Student: The target is a histidine phosphatase family protein from Brachybacterium, and the site spans helices and neighbouring loops. The binder is a nanobody.

Target sequence: MATRVLLLQHGEKRRTAGDPVLTSRGRAQAEAAARLLTRLHPVALVSSPLARARETIAPLSDALGLDVDIDLRLRERMNLDAGESVEEFVRAWSRSSTERSWSPPRGRSSCSTARDMMRAVESHAVDGSVVVLATHGGATIDLLRSVLGDDELERRAPALIQQGVPGGAVTSLVPSDGSWAVHTIADDSHVPGGQNSGHAPA

Starting nanobody: QVQLVESGGGLVQPRGSLRLSCAASGFTNGILQISWYRQAPGKEREMVSTIFLIVDSTNYSDSVKGRFTISRDNAKNTVYLHMNSLKPEDTAVYYCNAILNRSSPWGQGTQVTVSS

Here is the predicted structure of the unmutated complex.
């Protein structure tokens, strides 16, 4: 069995500040992901501490009888807390997406987020096995931008940086030449209404 | 990419009503907010109303509060600006704008003319 680390995008969340839970559609996306990923026999499950990520991996945890470890490095780049200005959040999110080394007042730069994500991948990988890490769209894209560069990412997954990662989508990383290569990107073909094919390397 | 197309502008009498539409197409997942702006001849473009998509919240400029309402229809990827109690001062080209992760596309604009 080949070594693989799978990044699981949280399902659709409620539109509230703080730590929103999944919508009904988000729970359906989580169930679809569990049906797919159970067949890959992952040996470890890890999640971002945020509710939306934990809820997304929970059906898989239940199906496999595996506990879910928490890793703070899998958090979203920025999170909108209760009482914060939505306008300032959107501005900072857009700036941190454009200027990758700029550190927003609350959260991490795109570059720091990518570094944390790669360290989580490295820490949780199990040789010869599959592991699943539940995480977020910004963090996944930040990682992909650092591994592939913007031009290659845009070539493989047009508009992904702009639009974000679809709920329940799976991105796969495999070992390559002492580091990690991106095999599939944001594949949501298992989700009802999914439109992405995983954007495998040519 | 995201494309925005405004419609619904026209000539209207004072105290009349119009509904503007901003239809979004392309890769519309990831839109963080949609705003209406307007620009009268010789004036700077100004914000009219914003609907946030990351939270259920809206914002209005003081000049339109109580008269204009912004809403959206997720099934059609469309944001509406319902304009009531129109005044000659509301005469402008109205633009919609979206903010995404790294881009902020604009529509082409739609003319609203309130006769005096």
């Amino acid at each position: 069995m080949a070594t693989r680390v799978l990044l699981l995008q949280h399902g659709e969340k409620r539109r509230t500040a703080g730590d929103p839970v999944l919508t009904s559609r988000g729970r359906a996306q989580a169930e679809a992901a569990a049906r797919l990923l159970t067949r890959l026999h992952p040996v470890a499950l890890v999640s971002s501490p945020l509710a939306r990520a934990r809820e997304t991996i929970a059906p898989l945890s239940d199906a496999l009888g595996l506990d879910v470890d928490i890793d703070l490095r899998l958090r979203e780049r920025m999170n909108l807390d209760a009482g914060e200005s939505v306008e300032e959040f959107v501005r900072a999110w857009s700036r941190s997406s454009t200027e990758r080394s700029w550190s927003p007042p609350r959260g991490r730069s795109s570059c720091s987020t990518a570094r944390d994500m790669m360290r989580a991948v490295e820490s949780h990988a199990v040789d010869g096995s599959v592991v699943v890490l539940a995480t977020h769209g910004g963090a996944t894209i930040d990682l992909l931008r650092s591994v592939l560069g913007d031009d290659e990412l845009e070539r493989r997954a047009p508009a992904l940086i702009q639009q974000g990662v679809p709920g329940g989508a799976v991105t796969s990383l495999v070992p390559s030449d002492g580091s990690w290569a991106v095999h599939t990107i944001a594949d949501d073909s298992h989700v009802p209404g999914g439109q992405n094919s995983g954007h495998a390397p040519a | 990419q995201v494309q925005l197309v405004e419609s619904g502008g026209g000539l209207v009498q004072p105290r009349g009503s119009l509904r503007l539409s901003c239809a979004a197409s392309g890769f519309t997942n990831g839109i963080l907010q949609i705003s209406w702006y307007r620009q009268a001849p010789g004036k700077e473009r100004e914000m009219v109303s914003t609907i946030f998509l990351i939270v259920d919240s809206t914002n209005y400029s003081d000049s339109v509060k109580g008269r204009f309402t912004i809403s959206r229809d997720n099934a059609k990827n469309t944001v509406y600006l319902h304009m009531n109690s129109l005044k000659p001062e509301d005469t402008a080209v109205y633009y919609c704008n979206a903010i995404l992760n790294r881009s902020s596309p604009w529509g082409q604009g739609t003319q609203v003319t309130v006769s005096s």

How do they meet?

Tutor: Numbering each chain sequentially, all three CDR loops touch the target's helical stretch from Val86 to Thr98. CDR2 also reaches the target loop around Arg15, while CDR1 and CDR3 meet the region from Ala159 to Gln163. All structures and binding changes here are computed, not measured. Each mutant is compared with the parent, the best design so far.

Student: What about leucine in place of Phe27 and glutamine in place of Asn29, in CDR1?

Tutor: Phe27 rests against the target's Ala159 and Gln163, and Asn29 grazes Gln162 and Gln163. This mutant is expected to be a much weaker binder. It has no reliable pose; the aromatic ring may be missed, but the two effects cannot be separated.

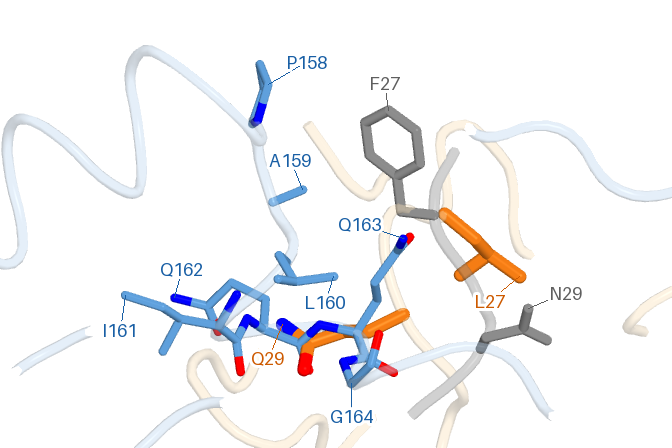
Leucine in place of Phe27 and glutamine in place of Asn29, overlaid on the parent's pose near target Ala159, Gln162 and Gln163, with old side chains gray, new ones orange and target residues blue. In every panel, a dashed line is a polar contact in that particular model; the text goes by what most predictions agree on, which may be fewer bonds.

Student: And arginine in place of Phe52, in CDR2?

Tutor: Phe52 lies against the target's Val86 and Glu87. Predicted affinity is far lower, and the binder cannot be placed with confidence. Arginine could in principle pair with Glu87, but that apparently cannot replace the ring's packing.

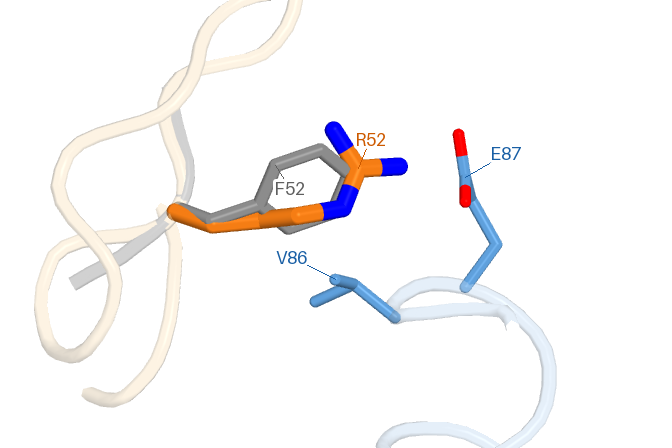
Arginine in place of Phe52, overlaid on the parent's pose beside target Val86 and Glu87.

Student: What of isoleucine in place of Leu32, with asparagine in place of Ser103?

Tutor: Leu32 in CDR1 sits on the target's Val90 and Trp93, while Ser103 in CDR3 brushes Gln162. The modelled interface deteriorates sharply, leaving no dependable pose. Isoleucine branches nearer the backbone and may fit that hydrophobic patch poorly, though either mutation could be responsible.

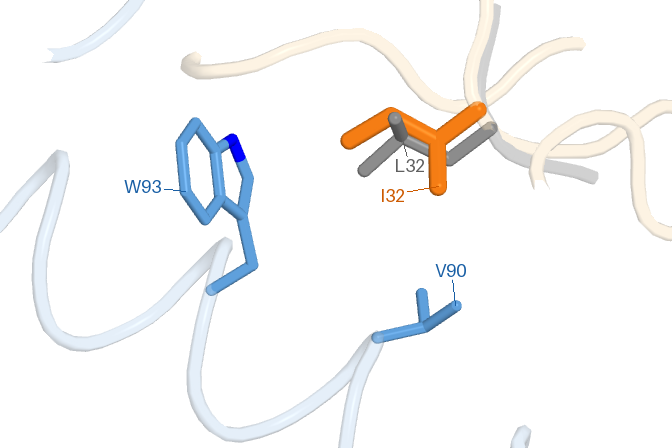
Isoleucine in place of Leu32, beside target Val90 and Trp93.

Student: Suppose CDR2 has leucine in place of Ile54 and proline in place of Val55?

Tutor: Ile54 contacts the target's Val86 and Phe89, and Val55 contacts Thr16 and Val86. The pair is predicted to weaken binding greatly. No convincing arrangement emerges. Proline might distort the loop by restricting its backbone, but it is not tested alone.

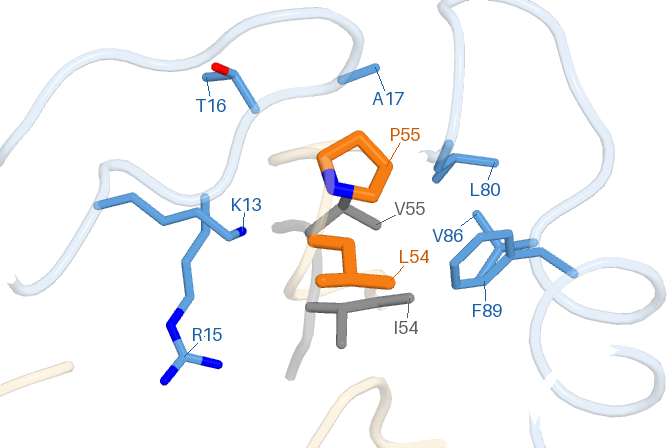
Leucine in place of Ile54 and proline in place of Val55, near target Thr16, Val86 and Phe89.

Student: How does glutamate in place of Phe52 fare?

Tutor: This replaces the same ring on the target's Val86 and Glu87. Predicted affinity is much lower, with no trustworthy pose. Glu87 may repel glutamate, but since both charges fare badly, lost aromatic packing is the simpler explanation.

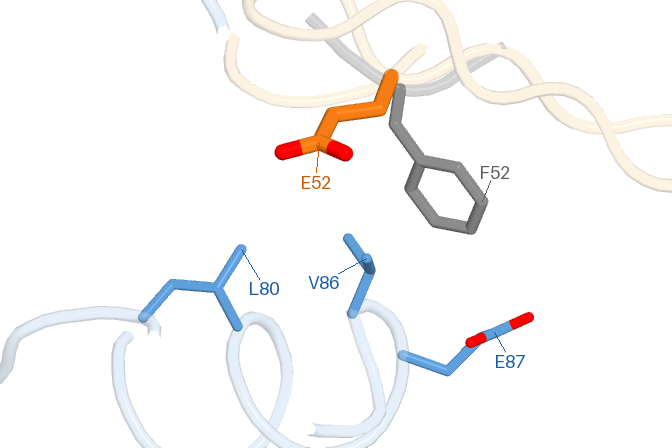
Glutamate in place of Phe52, overlaid on the parent's pose near target Leu80, Val86 and Glu87.

Student: And serine in place of Gln33, in CDR1?

Tutor: Gln33 leans on the target's Val90. The modelled interface improves greatly, and this mutant becomes the parent. Serine hardly reaches Val90, but the binder's Asn101 gains a hydrogen bond to the backbone of target Gln162. Perhaps the smaller side chain lets CDR3 settle more closely.

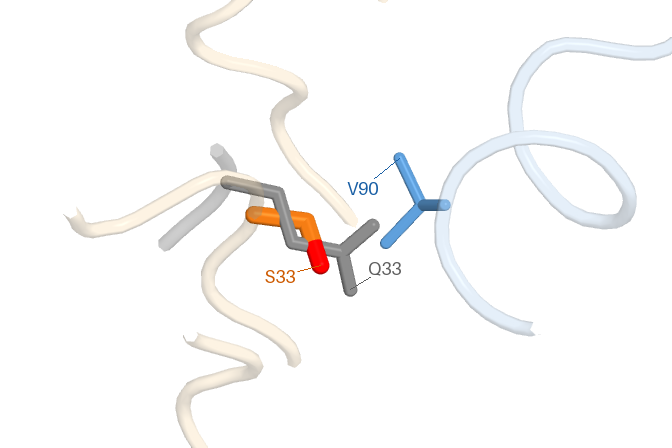
Serine in place of Gln33, beside target Val90.

Student: What about lysine in place of Asn29, with glutamate in place of Ser104?

Tutor: In this parent, Asn29 rests on the target's Gln163, and Ser104 in CDR3 has no lasting contact. The mutant is expected to be a far weaker binder. Glu104 forms a salt bridge with target Arg91, but Lys29 only skims Gln162, Gln163 and Gln195, and the binder's Arg102 loses its backbone hydrogen bond to Gln162. The losses seem to outweigh the new bridge, though neither mutation is isolated.

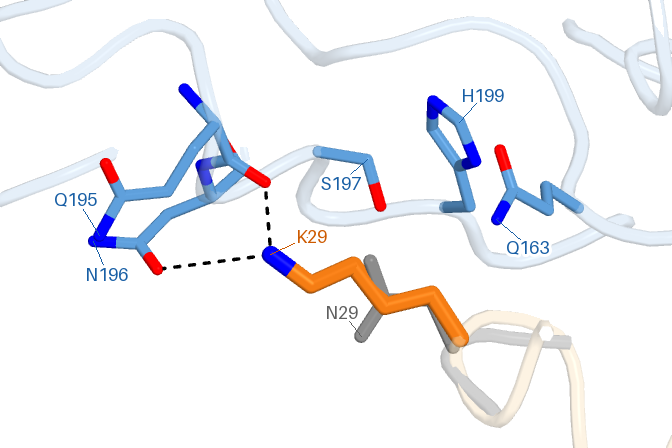
Lysine in place of Asn29, near target Gln163 and Gln195.

Student: And aspartate in place of Ser103?

Tutor: Ser103 now makes a hydrogen bond to the target's Gln162. The mutation is predicted to weaken binding. Aspartate scarcely touches Gln162, and the backbone bond from the binder's Arg102 to that residue also goes. A neutral hydroxyl may suit this spot better than a charge.

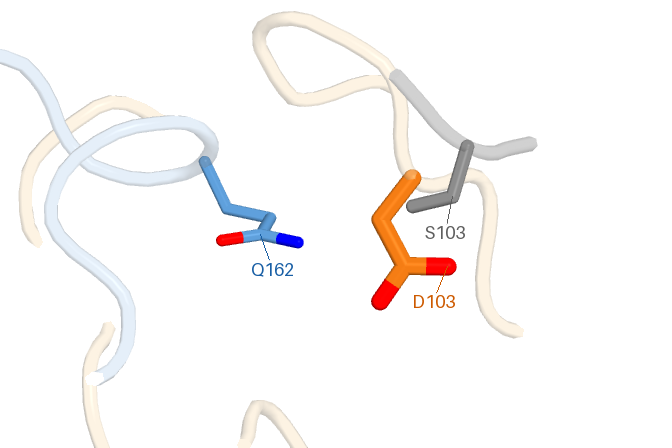
Aspartate in place of Ser103, beside target Gln162.

Student: What happens with serine in place of Asn29?

Tutor: Asn29 lies against the target's Gln163. With serine, predicted affinity is far lower. The shorter side chain makes only glancing contact there, and the binder's Asn101 stops packing against target Gln162. Asparagine's size and shape probably matter, which fits the mutants containing the longer glutamine and lysine too.

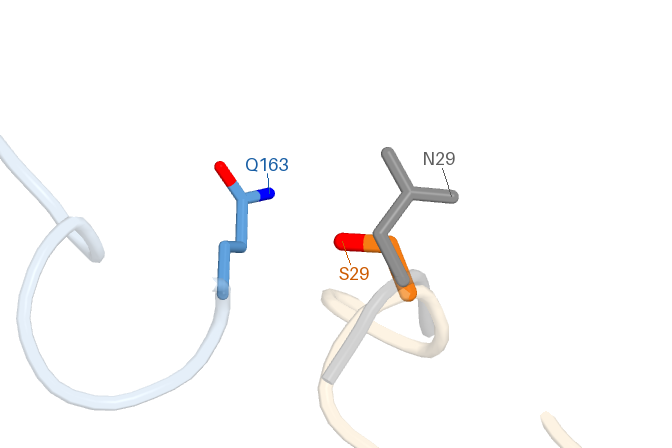
Serine in place of Asn29, beside target Gln163.

Student: And valine in place of Ile54?

Tutor: Ile54 covers the target's Val86, Phe89 and Val90. Predicted affinity is about the same, so the parent stays. Valine retains only the Val90 contact, suggesting that a smaller branched hydrophobe suffices. The binder's Arg102 again loses its backbone bond to target Gln162, so that loss alone is unlikely to explain the earlier setbacks.

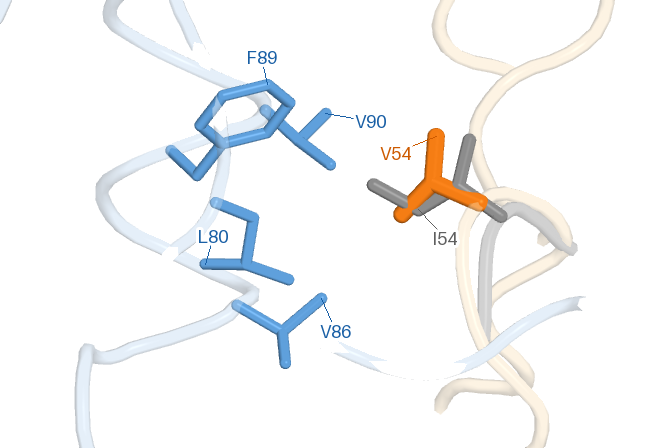
Valine in place of Ile54, near target Val86, Phe89 and Val90.

Student: How about tyrosine in place of Val55?

Tutor: Val55 nestles among the target's Arg15, Thr16 and Val86. The modelled interface deteriorates severely. Without a reliable pose there are no new contacts to read, but the ring may be too large for this space.

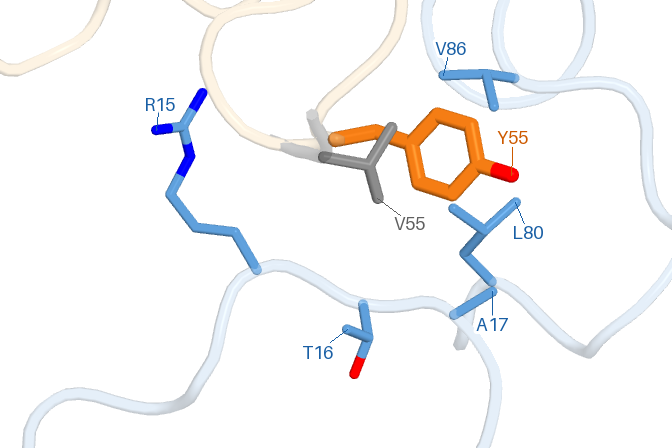
Tyrosine in place of Val55, overlaid on the parent's pose near target Arg15, Thr16 and Val86.

Student: What of tyrosine in place of Phe52, with threonine in place of Arg102?

Tutor: Phe52 touches the target's Val86, Glu87 and Val90. Arg102 in CDR3 lies along the target's Ser97, Thr98 and Ile161, bonds to Gln162 and forms a salt bridge with Asp150, but sits near the like-charged Arg145. This mutant is expected to be a stronger binder and becomes the parent.

Tyr52 keeps the ring's contacts. Thr102 touches target Ser97, keeps the backbone hydrogen bond to Gln162 and adds a further bond to it, while the binder's Val55 gains contact with target Leu80. Relief of charge repulsion may help, but neither mutation can take sole credit.

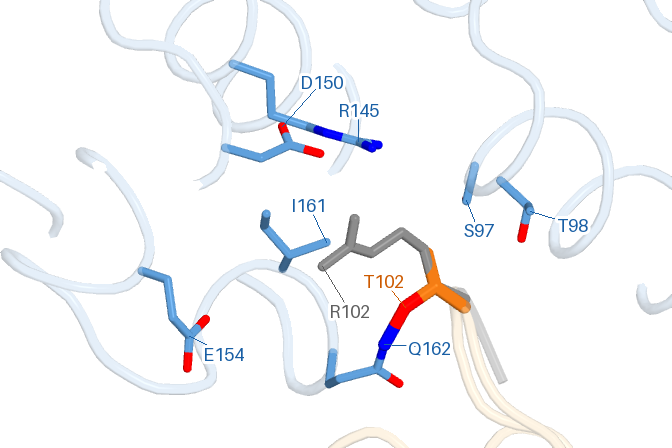
Threonine in place of Arg102, near target Ser97, Arg145, Asp150 and Gln162.

Student: And threonine in place of Leu100, in CDR3?

Tutor: Leu100 only brushes the target's Ser94 and Gln162. The mutation is predicted to strengthen binding and is carried forward. Thr100 makes a backbone hydrogen bond to Ser94. Elsewhere in the binder, Tyr52 gains a hydrogen bond to target Glu87, Phe27 meets Gln162 and Ile99 meets Arg91.

In exchange, the binder's Val55 leaves target Leu80, and Asn101 loses hydrogen bonds to Ser94 and Ile161. Removing an underused hydrophobic side chain may let the whole interface reseat.

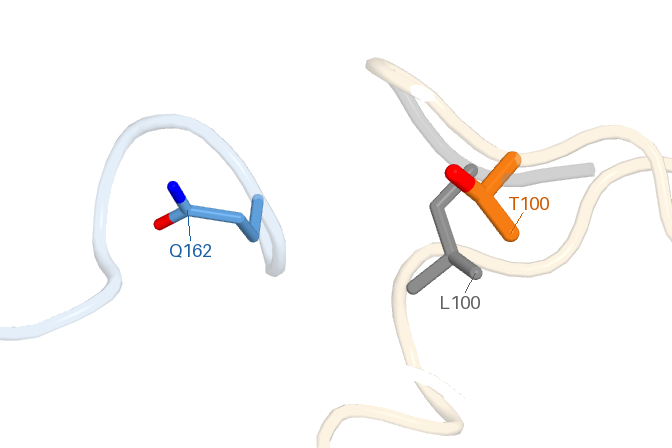
Threonine in place of Leu100, near target Gln162.

Student: What about tyrosine in place of Ile99, next door?

Tutor: Ile99 sits against the target's Val90 and Arg91. Predicted affinity is much lower. Tyrosine keeps both contacts and even adds a hydrogen bond to Arg91, but the binder's Tyr52 loses its bond to target Glu87, and Asn101 its packing on Gln162. The extra bulk probably disturbs the surrounding fit.

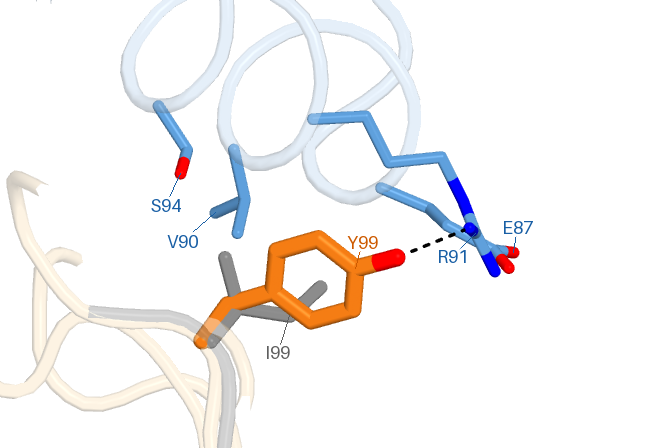
Tyrosine in place of Ile99, near target Glu87, Val90 and Arg91.

Student: And threonine in place of Gly30, in CDR1?

Tutor: Gly30 lightly touches the target's Gln162 and Gln163. The modelled interface deteriorates greatly. Threonine presses against both, while the binder's Asn101 no longer packs against Gln162. The added side chain may crowd this region, or the loop may need glycine's backbone freedom.

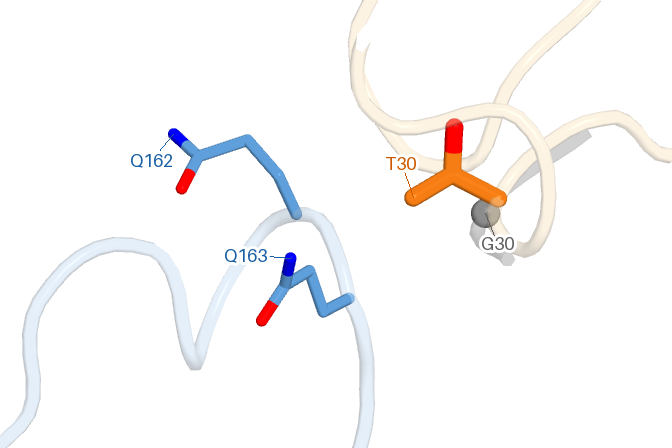
Threonine in place of Gly30, beside target Gln162 and Gln163.

Student: What happens with phenylalanine in place of Tyr52 and arginine in place of Thr102?

Tutor: Tyr52 rests on the target's Val86 and Glu87, hydrogen bonding to the latter, and Thr102 now touches Ile161. Restoring the original pair is predicted to weaken binding greatly. Phe52 contacts target Val86, Glu87 and Val90 but lacks the hydrogen bond. Arg102 touches Ile161 and regains the Asp150 salt bridge, again close to Arg145. The missing hydroxyl, the repulsion or both could be responsible.

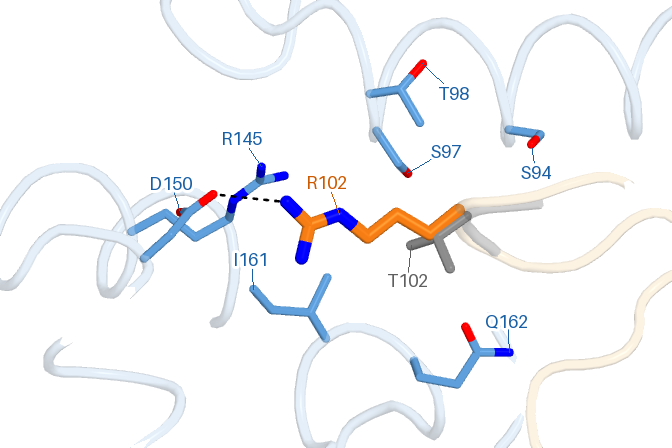
Arginine in place of Thr102, near target Arg145, Asp150 and Ile161.

Student: Which design comes out best overall?

Tutor: The one with serine in place of Gln33, tyrosine in place of Phe52, and threonine in place of both Leu100 and Arg102. It is expected to be a much stronger binder than the starting nanobody, and its interface is modelled with confidence.

Its sequence: QVQLVESGGGLVQPRGSLRLSCAASGFTNGILSISWYRQAPGKEREMVSTIYLIVDSTNYSDSVKGRFTISRDNAKNTVYLHMNSLKPEDTAVYYCNAITNTSSPWGQGTQVTVSS

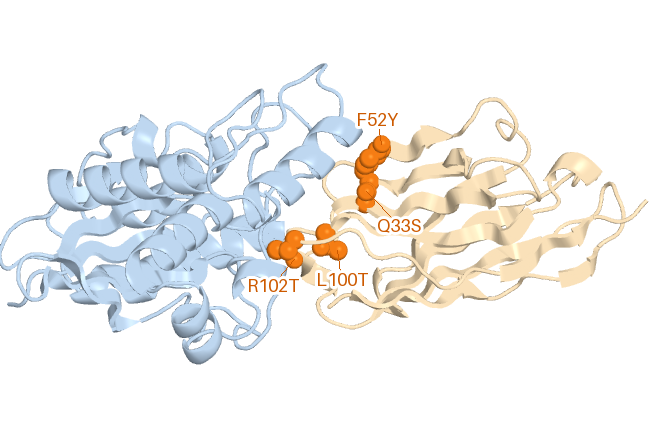
The whole final complex, with the target pale blue, the binder pale orange and the side chains that differ from the start as orange spheres.

Student: So what does this target want from a binder?

Tutor: The predictions favor hydrophobic cover for the target's Val86, Phe89, Val90 and Trp93, supplied by the binder's Leu32, Val55, Ile99, isoleucine or valine at 54, and an aromatic ring at 52. Tyrosine there, able to bond to target Glu87, is favored together with threonine at 102.

Around the target's Gln162 and Gln163, they favor keeping the binder's aromatic Phe27, polar Asn29 and Ser103, and tiny Gly30. The binder's Asn101 supplies hydrogen bonds to target Trp93, Ser97 and Gln162, while the backbone at binder positions 53 and 56 holds target Arg15. Small polar residues suit binder positions 33 and 100.

On the binder, the predictions disfavor a charge at 52, aspartate at 103, large rings at 55 or 99, and replacing Asn29 or Gly30. They reward preserving the fit across all three loops over gaining a single salt bridge or hydrogen bond.